# Side-chain swaps in a minibinder against a Curtobacterium G39P domain

The target was a replicative helicase inhibitor G39P N-terminal domain-containing protein from an unclassified Curtobacterium, possibly just one domain of it.

Target sequence: MDLDETAKLLTVIAAYDNRNVTRETVVVWQQALGHLSLNVAQQAVVLHFKESTEYLKPGHVHAASKRVQDAHDRAARIETQRQAALTPAEITLDRAAHEADVAKWVTYYREHAHER

Starting minibinder, 82 residues: SSSFSPELRKQIYNIVEVLEMAGPDNKEGVRLFKELLRALESGDDEKAKEAARKASRYVQENFPEPKMRRALIYILNLVINQ

All structures and binding effects described here were inferred by computation rather than observed.

The site was mostly helical. Binder helix 1 lay against target E99, V102, W105, V106, Y109 and R110. Binder helix 4 also met W105 and continued past target D101 and H98 to R95, D94 and Q83, while helix 3 reached target S37. Each mutant was compared with the parent sequence, meaning the best design up to that point.

## 1. E61L and F63V

Binder E61, in helix 3, made a backbone hydrogen bond to target S37, and loop residue F63 rested on target W105. The mutant was predicted to underperform the parent sequence.

L61 kept the backbone bond, but V63 left W105 and only grazed target N39. Binder Q11 also lost its bond to target E99, and M68 its packing on target D101 and V102. Valine may have been too short to replace the ring, though either swap could have contributed.

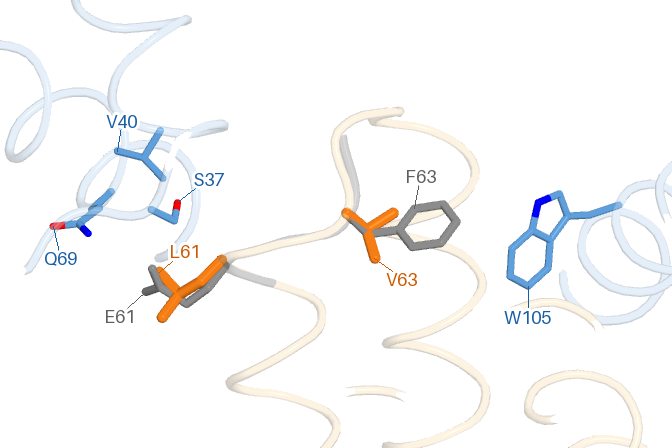
E61L and F63V near target S37, V40, Q69 and W105, with old side chains gray, new ones orange and target residues blue. Throughout, dashed lines are the polar contacts of just the one model drawn; the description keeps to bonds found in a majority of the models.

## 2. K67T and R70Q

In binder helix 4, K67 formed a salt bridge with target D101, and R70 hydrogen-bonded to target H98. The computed verdict was a probable gain in affinity, and this mutant became the parent sequence.

T67 hardly reached D101. Q70 kept the H98 bond while also bonding to and packing against target E79. A glutamine amide can both donate and accept hydrogen bonds, which may have suited this spot, but neither swap was tested alone.

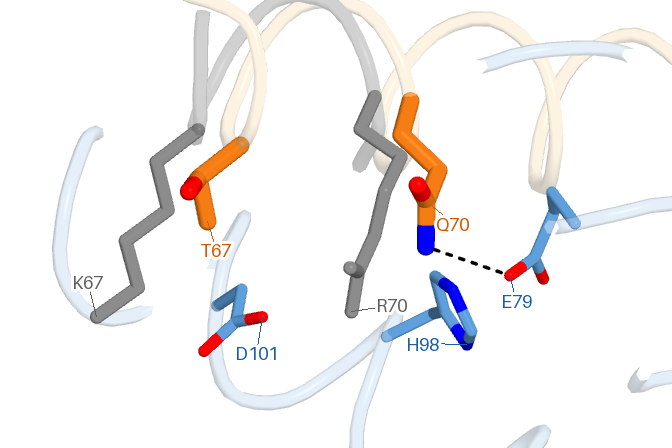
R70Q and K67T near target E79, H98 and D101.

## 3. E61F and R69Q

Binder E61 now just brushed target N39, while R69 in helix 4 lay against target H72 and hydrogen-bonded to it. The swaps sharply decreased predicted affinity.

No reliable binding pose emerged, so there were no new contacts to inspect. The shorter glutamine may have fallen short of H72, or phenylalanine may have fitted poorly among polar neighbors.

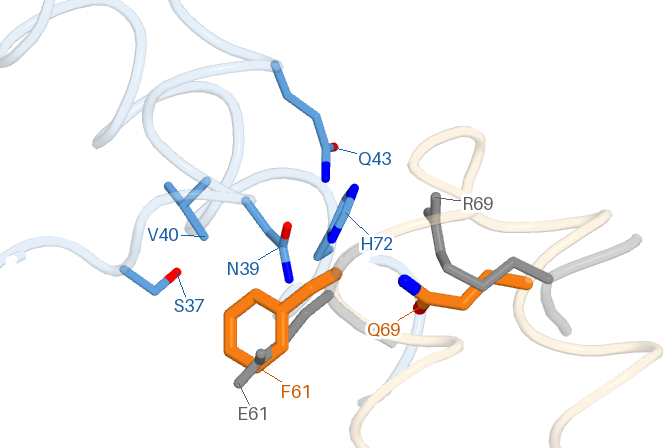
E61F and R69Q overlaid on the parent's pose, near target S37, N39 and H72.

## 4. V18R and L78K

Binder V18, in helix 1, nestled among target W105, V106 and Y109, and L78 in helix 4 leaned on target R95. With these swaps, modelled affinity fell steeply.

The complex could not be placed with confidence. Both swaps introduced positive charge, one into a hydrophobic cluster and the other beside an arginine, and either could have been costly.

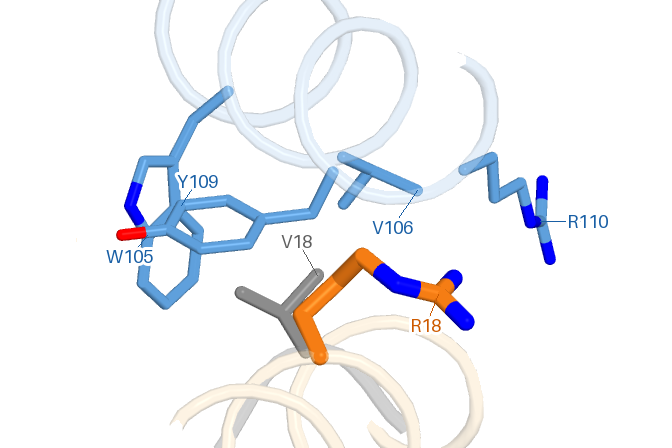
V18R overlaid on the parent's pose, near target W105, V106, Y109 and R110.

## 5. F63Y and L72F

Binder F63 and helix 4 residue L72 both contacted target W105. When the swaps went in, computed affinity dropped a long way.

The binding mode became uncertain. Both replacements were larger, suggesting limited room around the tryptophan.

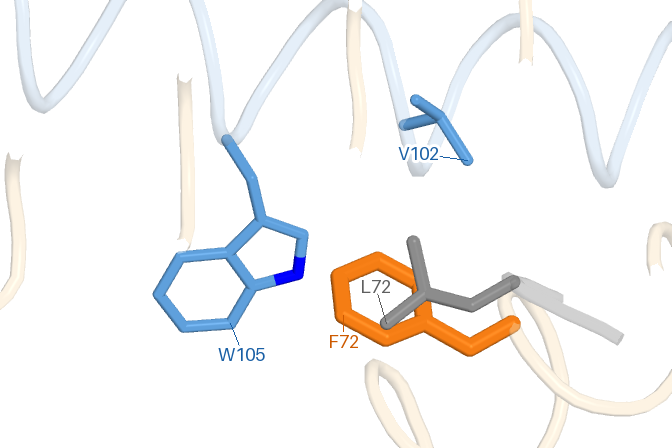
L72F near target V102 and W105.

## 6. Q11R and A22M

Along binder helix 1, Q11 touched and hydrogen-bonded to target E99, and A22 sat against target Y109. This mutant was expected to bind far less avidly than the parent sequence.

It gave no trustworthy pose. Arginine could in principle pair with E99, but target R95 was also nearby, and methionine may have overfilled the space that alanine occupied.

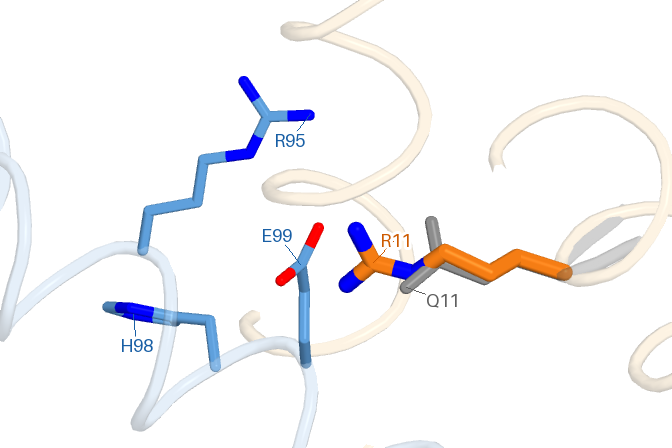
Q11R overlaid on the parent's pose, near target R95, H98 and E99.

## 7. E61K and A71V

Binder E61 made only glancing contact with target N39, as did helix 4 residue A71 with target H98, D101 and V102. The mutant's predicted binding fell well short of the parent's.

No convincing complex formed. Valine is bulkier than alanine and less favorable in a helix, so it may have held helix 4 off the target. This pair alone could not separate that effect from the charge reversal.

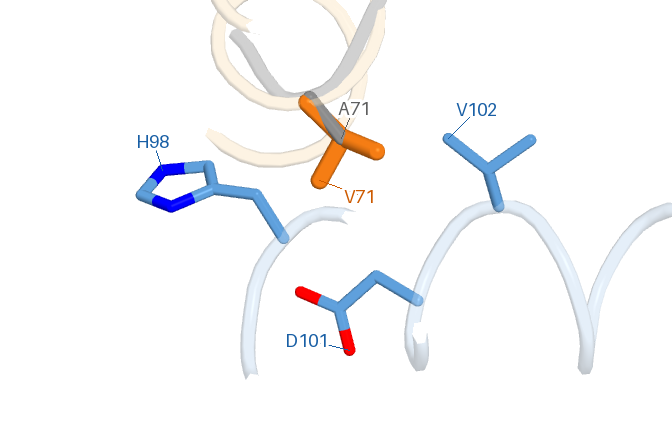
A71V overlaid on the parent's pose, near target H98, D101 and V102.

## 8. M21F and R69V

Binder M21, in helix 1, lay across target Y109 and R110, while R69 packed and hydrogen-bonded against target H72. The prediction pointed to a large loss of affinity.

The pose was unresolved. Valine could not supply arginine's side-chain hydrogen bond, and a rigid phenyl ring may have adapted less well than flexible methionine.

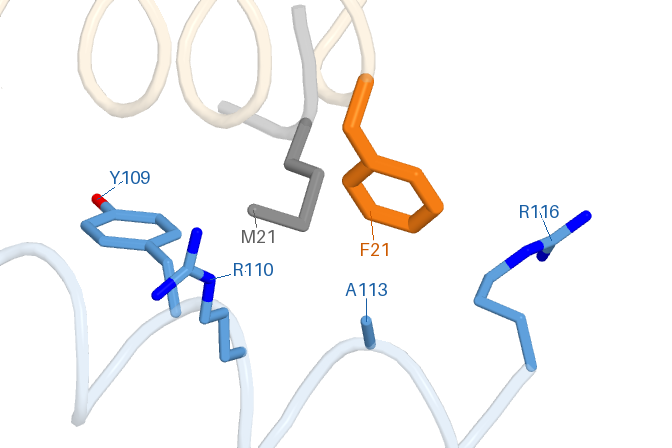
M21F overlaid on the parent's pose, near target Y109, R110, A113 and R116.

## 9. E61K and T67K

Binder E61 and T67 were at the fringes of target N39 and D101, respectively. The swaps greatly increased predicted affinity, and both were carried into the new parent sequence.

K61 packed against target Q69 and D73, formed a salt bridge with D73 and made a backbone hydrogen bond to target H72. The restored K67 regained its bridge to D101. Elsewhere, binder D25 and N26 bonded to target N39 and Q60 settled on target A76, although Q70 lost its bond to target H98.

Pairing lysines with aspartates probably helped anchor helices 3 and 4. E61K had also appeared in mutant 7, so any benefit depended on context, perhaps on having K67 or keeping A71 small.

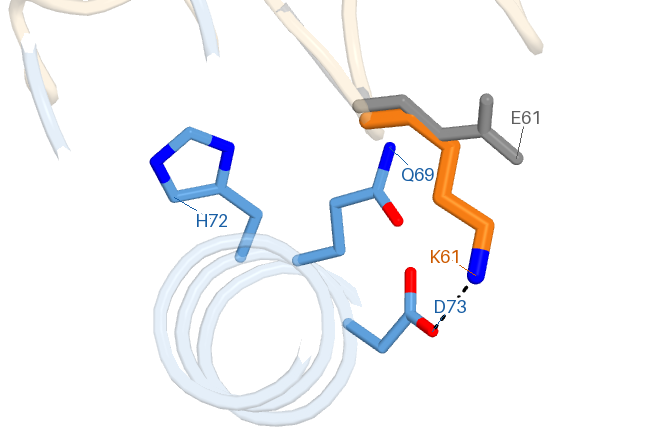
E61K near target Q69, H72 and D73, with the earlier binder overlaid on the new pose.

## 10. Q60K and F63Y

Binder Q60, in helix 3, hydrogen-bonded to target D73, made a backbone bond to target H72 and rested on target A76. F63 now only skimmed target Q43, H72 and W105. With these swaps, expected affinity declined sharply.

No dependable pose was found. Lysine might have seemed a match for D73, but binder K61 already paired with it, and glutamine's bonding geometry may have mattered more. The tyrosine hydroxyl was another possible cause.

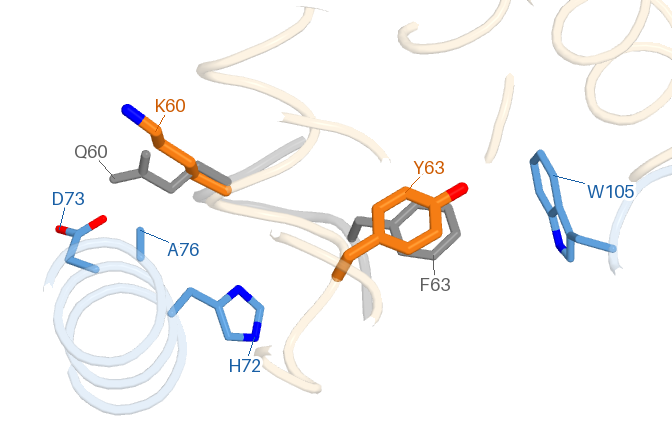
F63Y and Q60K overlaid on the parent's pose, near target H72, D73, A76 and W105.

## 11. K61H and Y74L

Binder K61 bridged to target D73 beside Q69 and H72. Y74, in helix 4, spanned target Q83, D94, R95 and H98 and hydrogen-bonded to the R95 backbone. When the swaps were made, modelled affinity fell.

H61 retained the Q69 and H72 contacts but offered D73 a hydrogen bond instead of a salt bridge. L74 reached only R95 and H98. Binder A71 gained packing on H98, while I75 lost it on target V102. The missing charge and the shorter reach at 74 were both plausible costs.

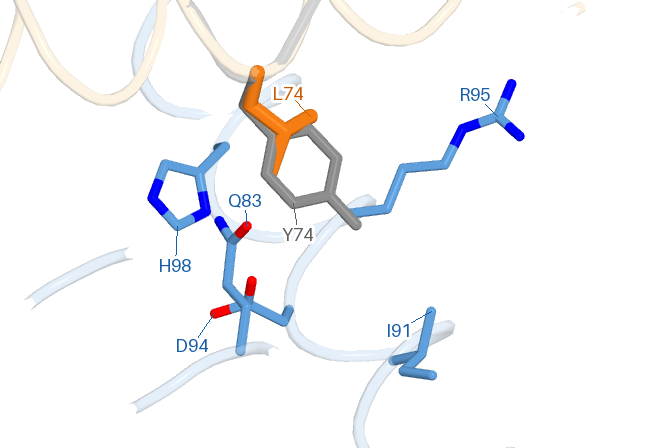
Y74L near target Q83, I91, D94, R95 and H98.

## 12. K61E and Y74A

Binder K61 again started out paired with target D73, and Y74 spread across target Q83, D94, R95 and H98. The mutant was predicted to bind much less avidly than the parent sequence.

Its placement was uncertain. Glutamate would be repelled by D73 in the parent's pose, and alanine removed the ring and hydroxyl altogether, likely making these harsher versions of the preceding swaps.

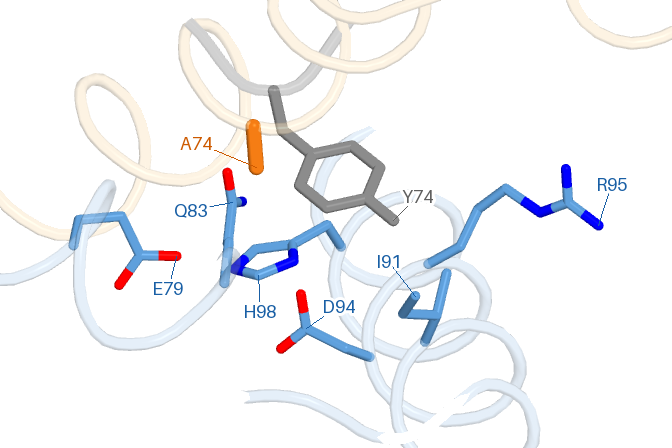
Y74A near target Q83, D94, R95 and H98.

## 13. F63I and Q70R

Binder F63 lightly touched target Q43, H72 and W105, and Q70 lay against target E79. In the prediction, this mutant badly underperformed the parent sequence.

I63 grazed only H72, and R70 packed on E79 without forming a salt bridge. Binder Q60 gained contacts with H72, but L19 lost its packing on W105, D25 its backbone bond to target N39, and K27 its bridge to target D2. The local changes explained little; the scattered losses suggested that the binder had shifted.

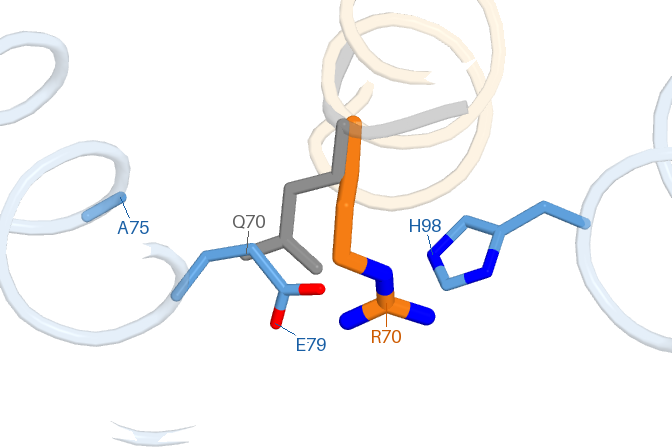
Q70R near target A75, E79 and H98.

## 14. Q11I and L78F

Binder Q11 by now scarcely met target E99, while L78 still rested on target R95. The computed result was probably a major loss in affinity.

No credible pose remained. Isoleucine offered nothing polar to E99, and phenylalanine may have crowded R95, but the parent's contacts did not clearly explain so large a drop.

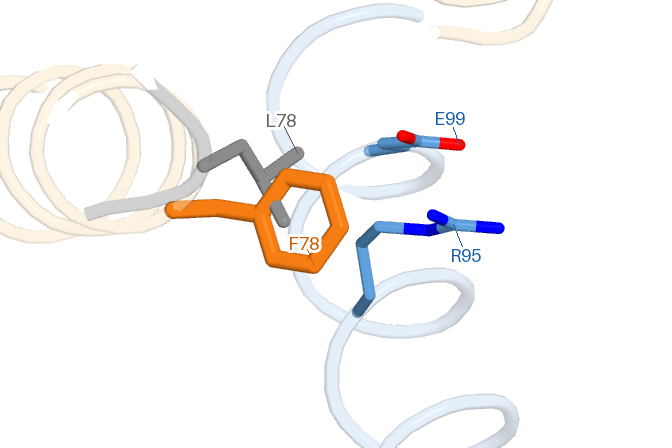
L78F near target R95 and E99.

## 15. I15Q and F63Y

Binder I15, in helix 1, fitted against target V102 and W105, with F63 at the margin of target Q43, H72 and W105. The swaps strongly reduced predicted affinity.

The binder found no well-defined position. Burying a polar amide against hydrophobic residues was likely unfavorable. F63Y had also accompanied large losses in mutants 5 and 10, making it suspect as well.

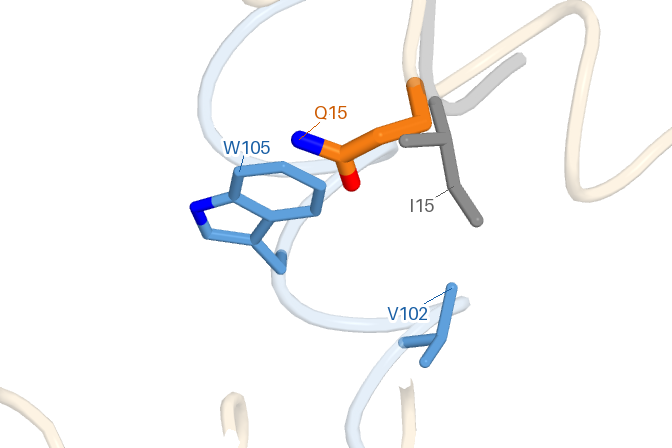
I15Q overlaid on the parent's pose, near target V102 and W105.

## 16. K67R and Y74H

Binder K67 paired with target D101, and Y74 covered target Q83, D94, R95 and H98. With these swaps, modelled affinity plunged.

No secure pose emerged. Arginine preserved the charge, and even threonine had been tolerated at 67, so suspicion fell more on histidine, which lacks tyrosine's reach.

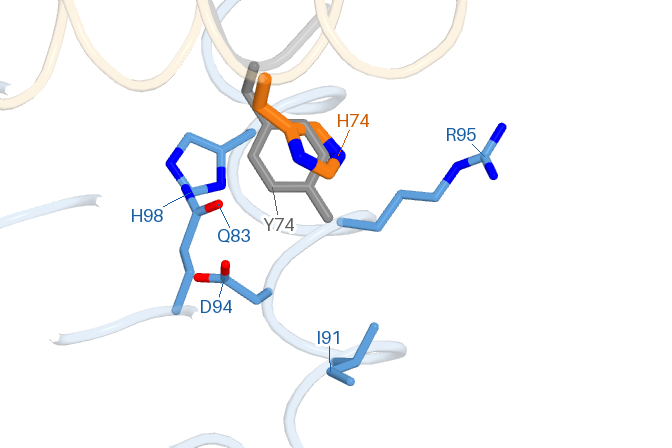
Y74H overlaid on the parent's pose, near target Q83, D94, R95 and H98.

## 17. V18L and K27Y

Binder V18 sat among target W105, V106 and Y109, and K27 in helix 2 made a salt bridge with target D2. When these swaps went in, expected affinity fell heavily.

The complex was poorly defined. Tyrosine could not keep the salt bridge, and leucine, though hydrophobic, may have been too large for valine's niche.

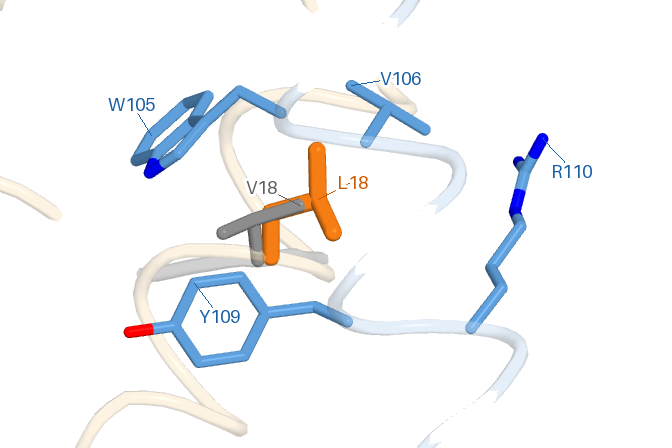
V18L overlaid on the parent's pose, near target W105, V106, Y109 and R110.

## 18. Q60E and L72R

Binder Q60 engaged target H72, D73 and A76, while binder L72 pressed on target W105. The mutant was expected to bind far more weakly than the parent sequence.

It yielded no reliable pose. Glutamate probably met repulsion from D73, and arginine put a charge where leucine had supplied hydrophobic packing.

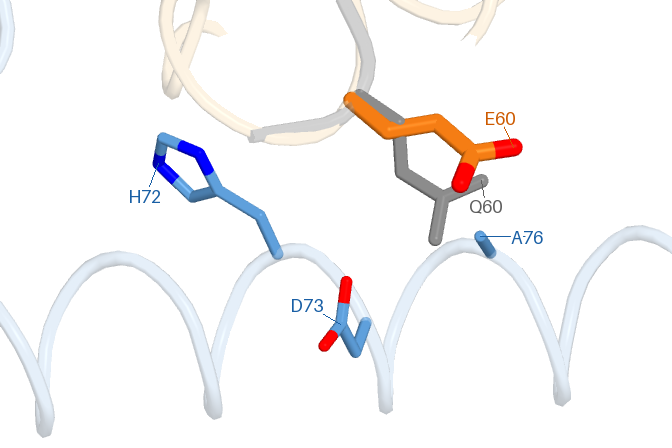
Q60E overlaid on the parent's pose, near target H72, D73 and A76.

## 19. M68R and R69Y

Binder M68, in helix 4, lay against target D101, V102 and W105, and R69 contacted and hydrogen-bonded to target H72. The mutant's predicted binding trailed the parent's by a wide margin.

No pose could be trusted. Arginine's charge may have suited V102 and W105 poorly despite nearby D101, and tyrosine may not have reproduced the H72 bond.

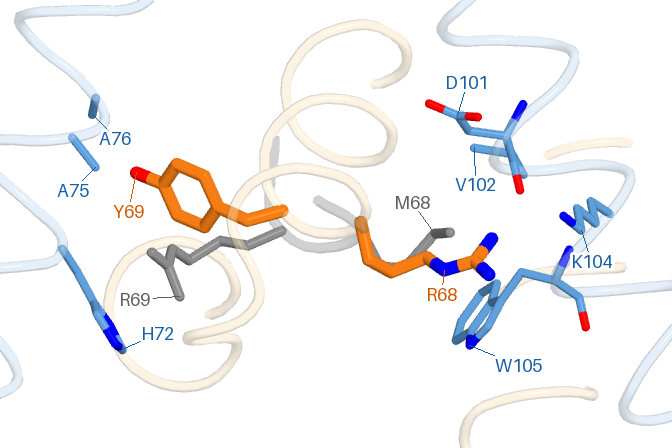
M68R and R69Y overlaid on the parent's pose, near target H72, D101, V102 and W105.

## The best design and what this target wants

Mutant 9 was the best overall, with a confidently modelled interface and much stronger predicted binding than the start. It differed only by E61K and R70Q, since K67 had been restored.

Final sequence: SSSFSPELRKQIYNIVEVLEMAGPDNKEGVRLFKELLRALESGDDEKAKEAARKASRYVQKNFPEPKMRQALIYILNLVINQ

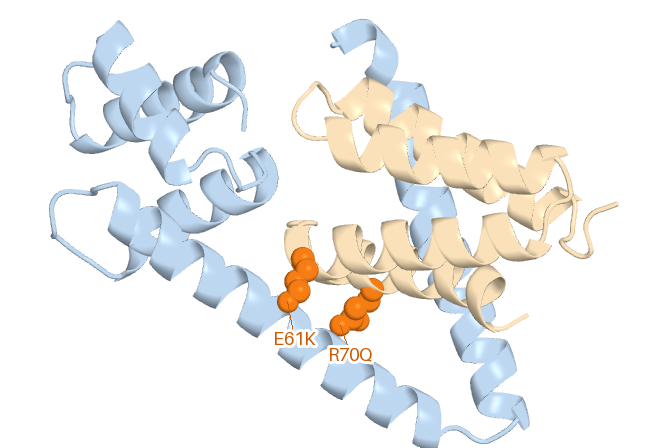
The whole final complex, with the target pale blue, the binder pale orange and side chains that differ from the start as orange spheres.

The predictions favored a snug hydrophobic center. Binder I15, V18, L19, M68 and L72 gathered around target W105 and its neighbors, with M21 and A22 on target Y109. At the end of helix 4, they favored tyrosine at 74, reaching from target Q83 to H98, and leucine at 78 against target R95.

Around that center, the favored design paired opposite charges: binder K61 with target D73, K67 with D101, K27 with D2, E17 with R110 and D25 with K8. It also kept glutamines at 60 and 70, arginine at 69 against target H72, phenylalanine at 63 and a small alanine at 71.

The predictions argued against extra bulk or polarity in the hydrophobic center, acidic side chains facing target D73, and smaller residues at binder position 74. Because every swap was made alongside another, these preferences were inferences from pairs rather than proven effects of single residues.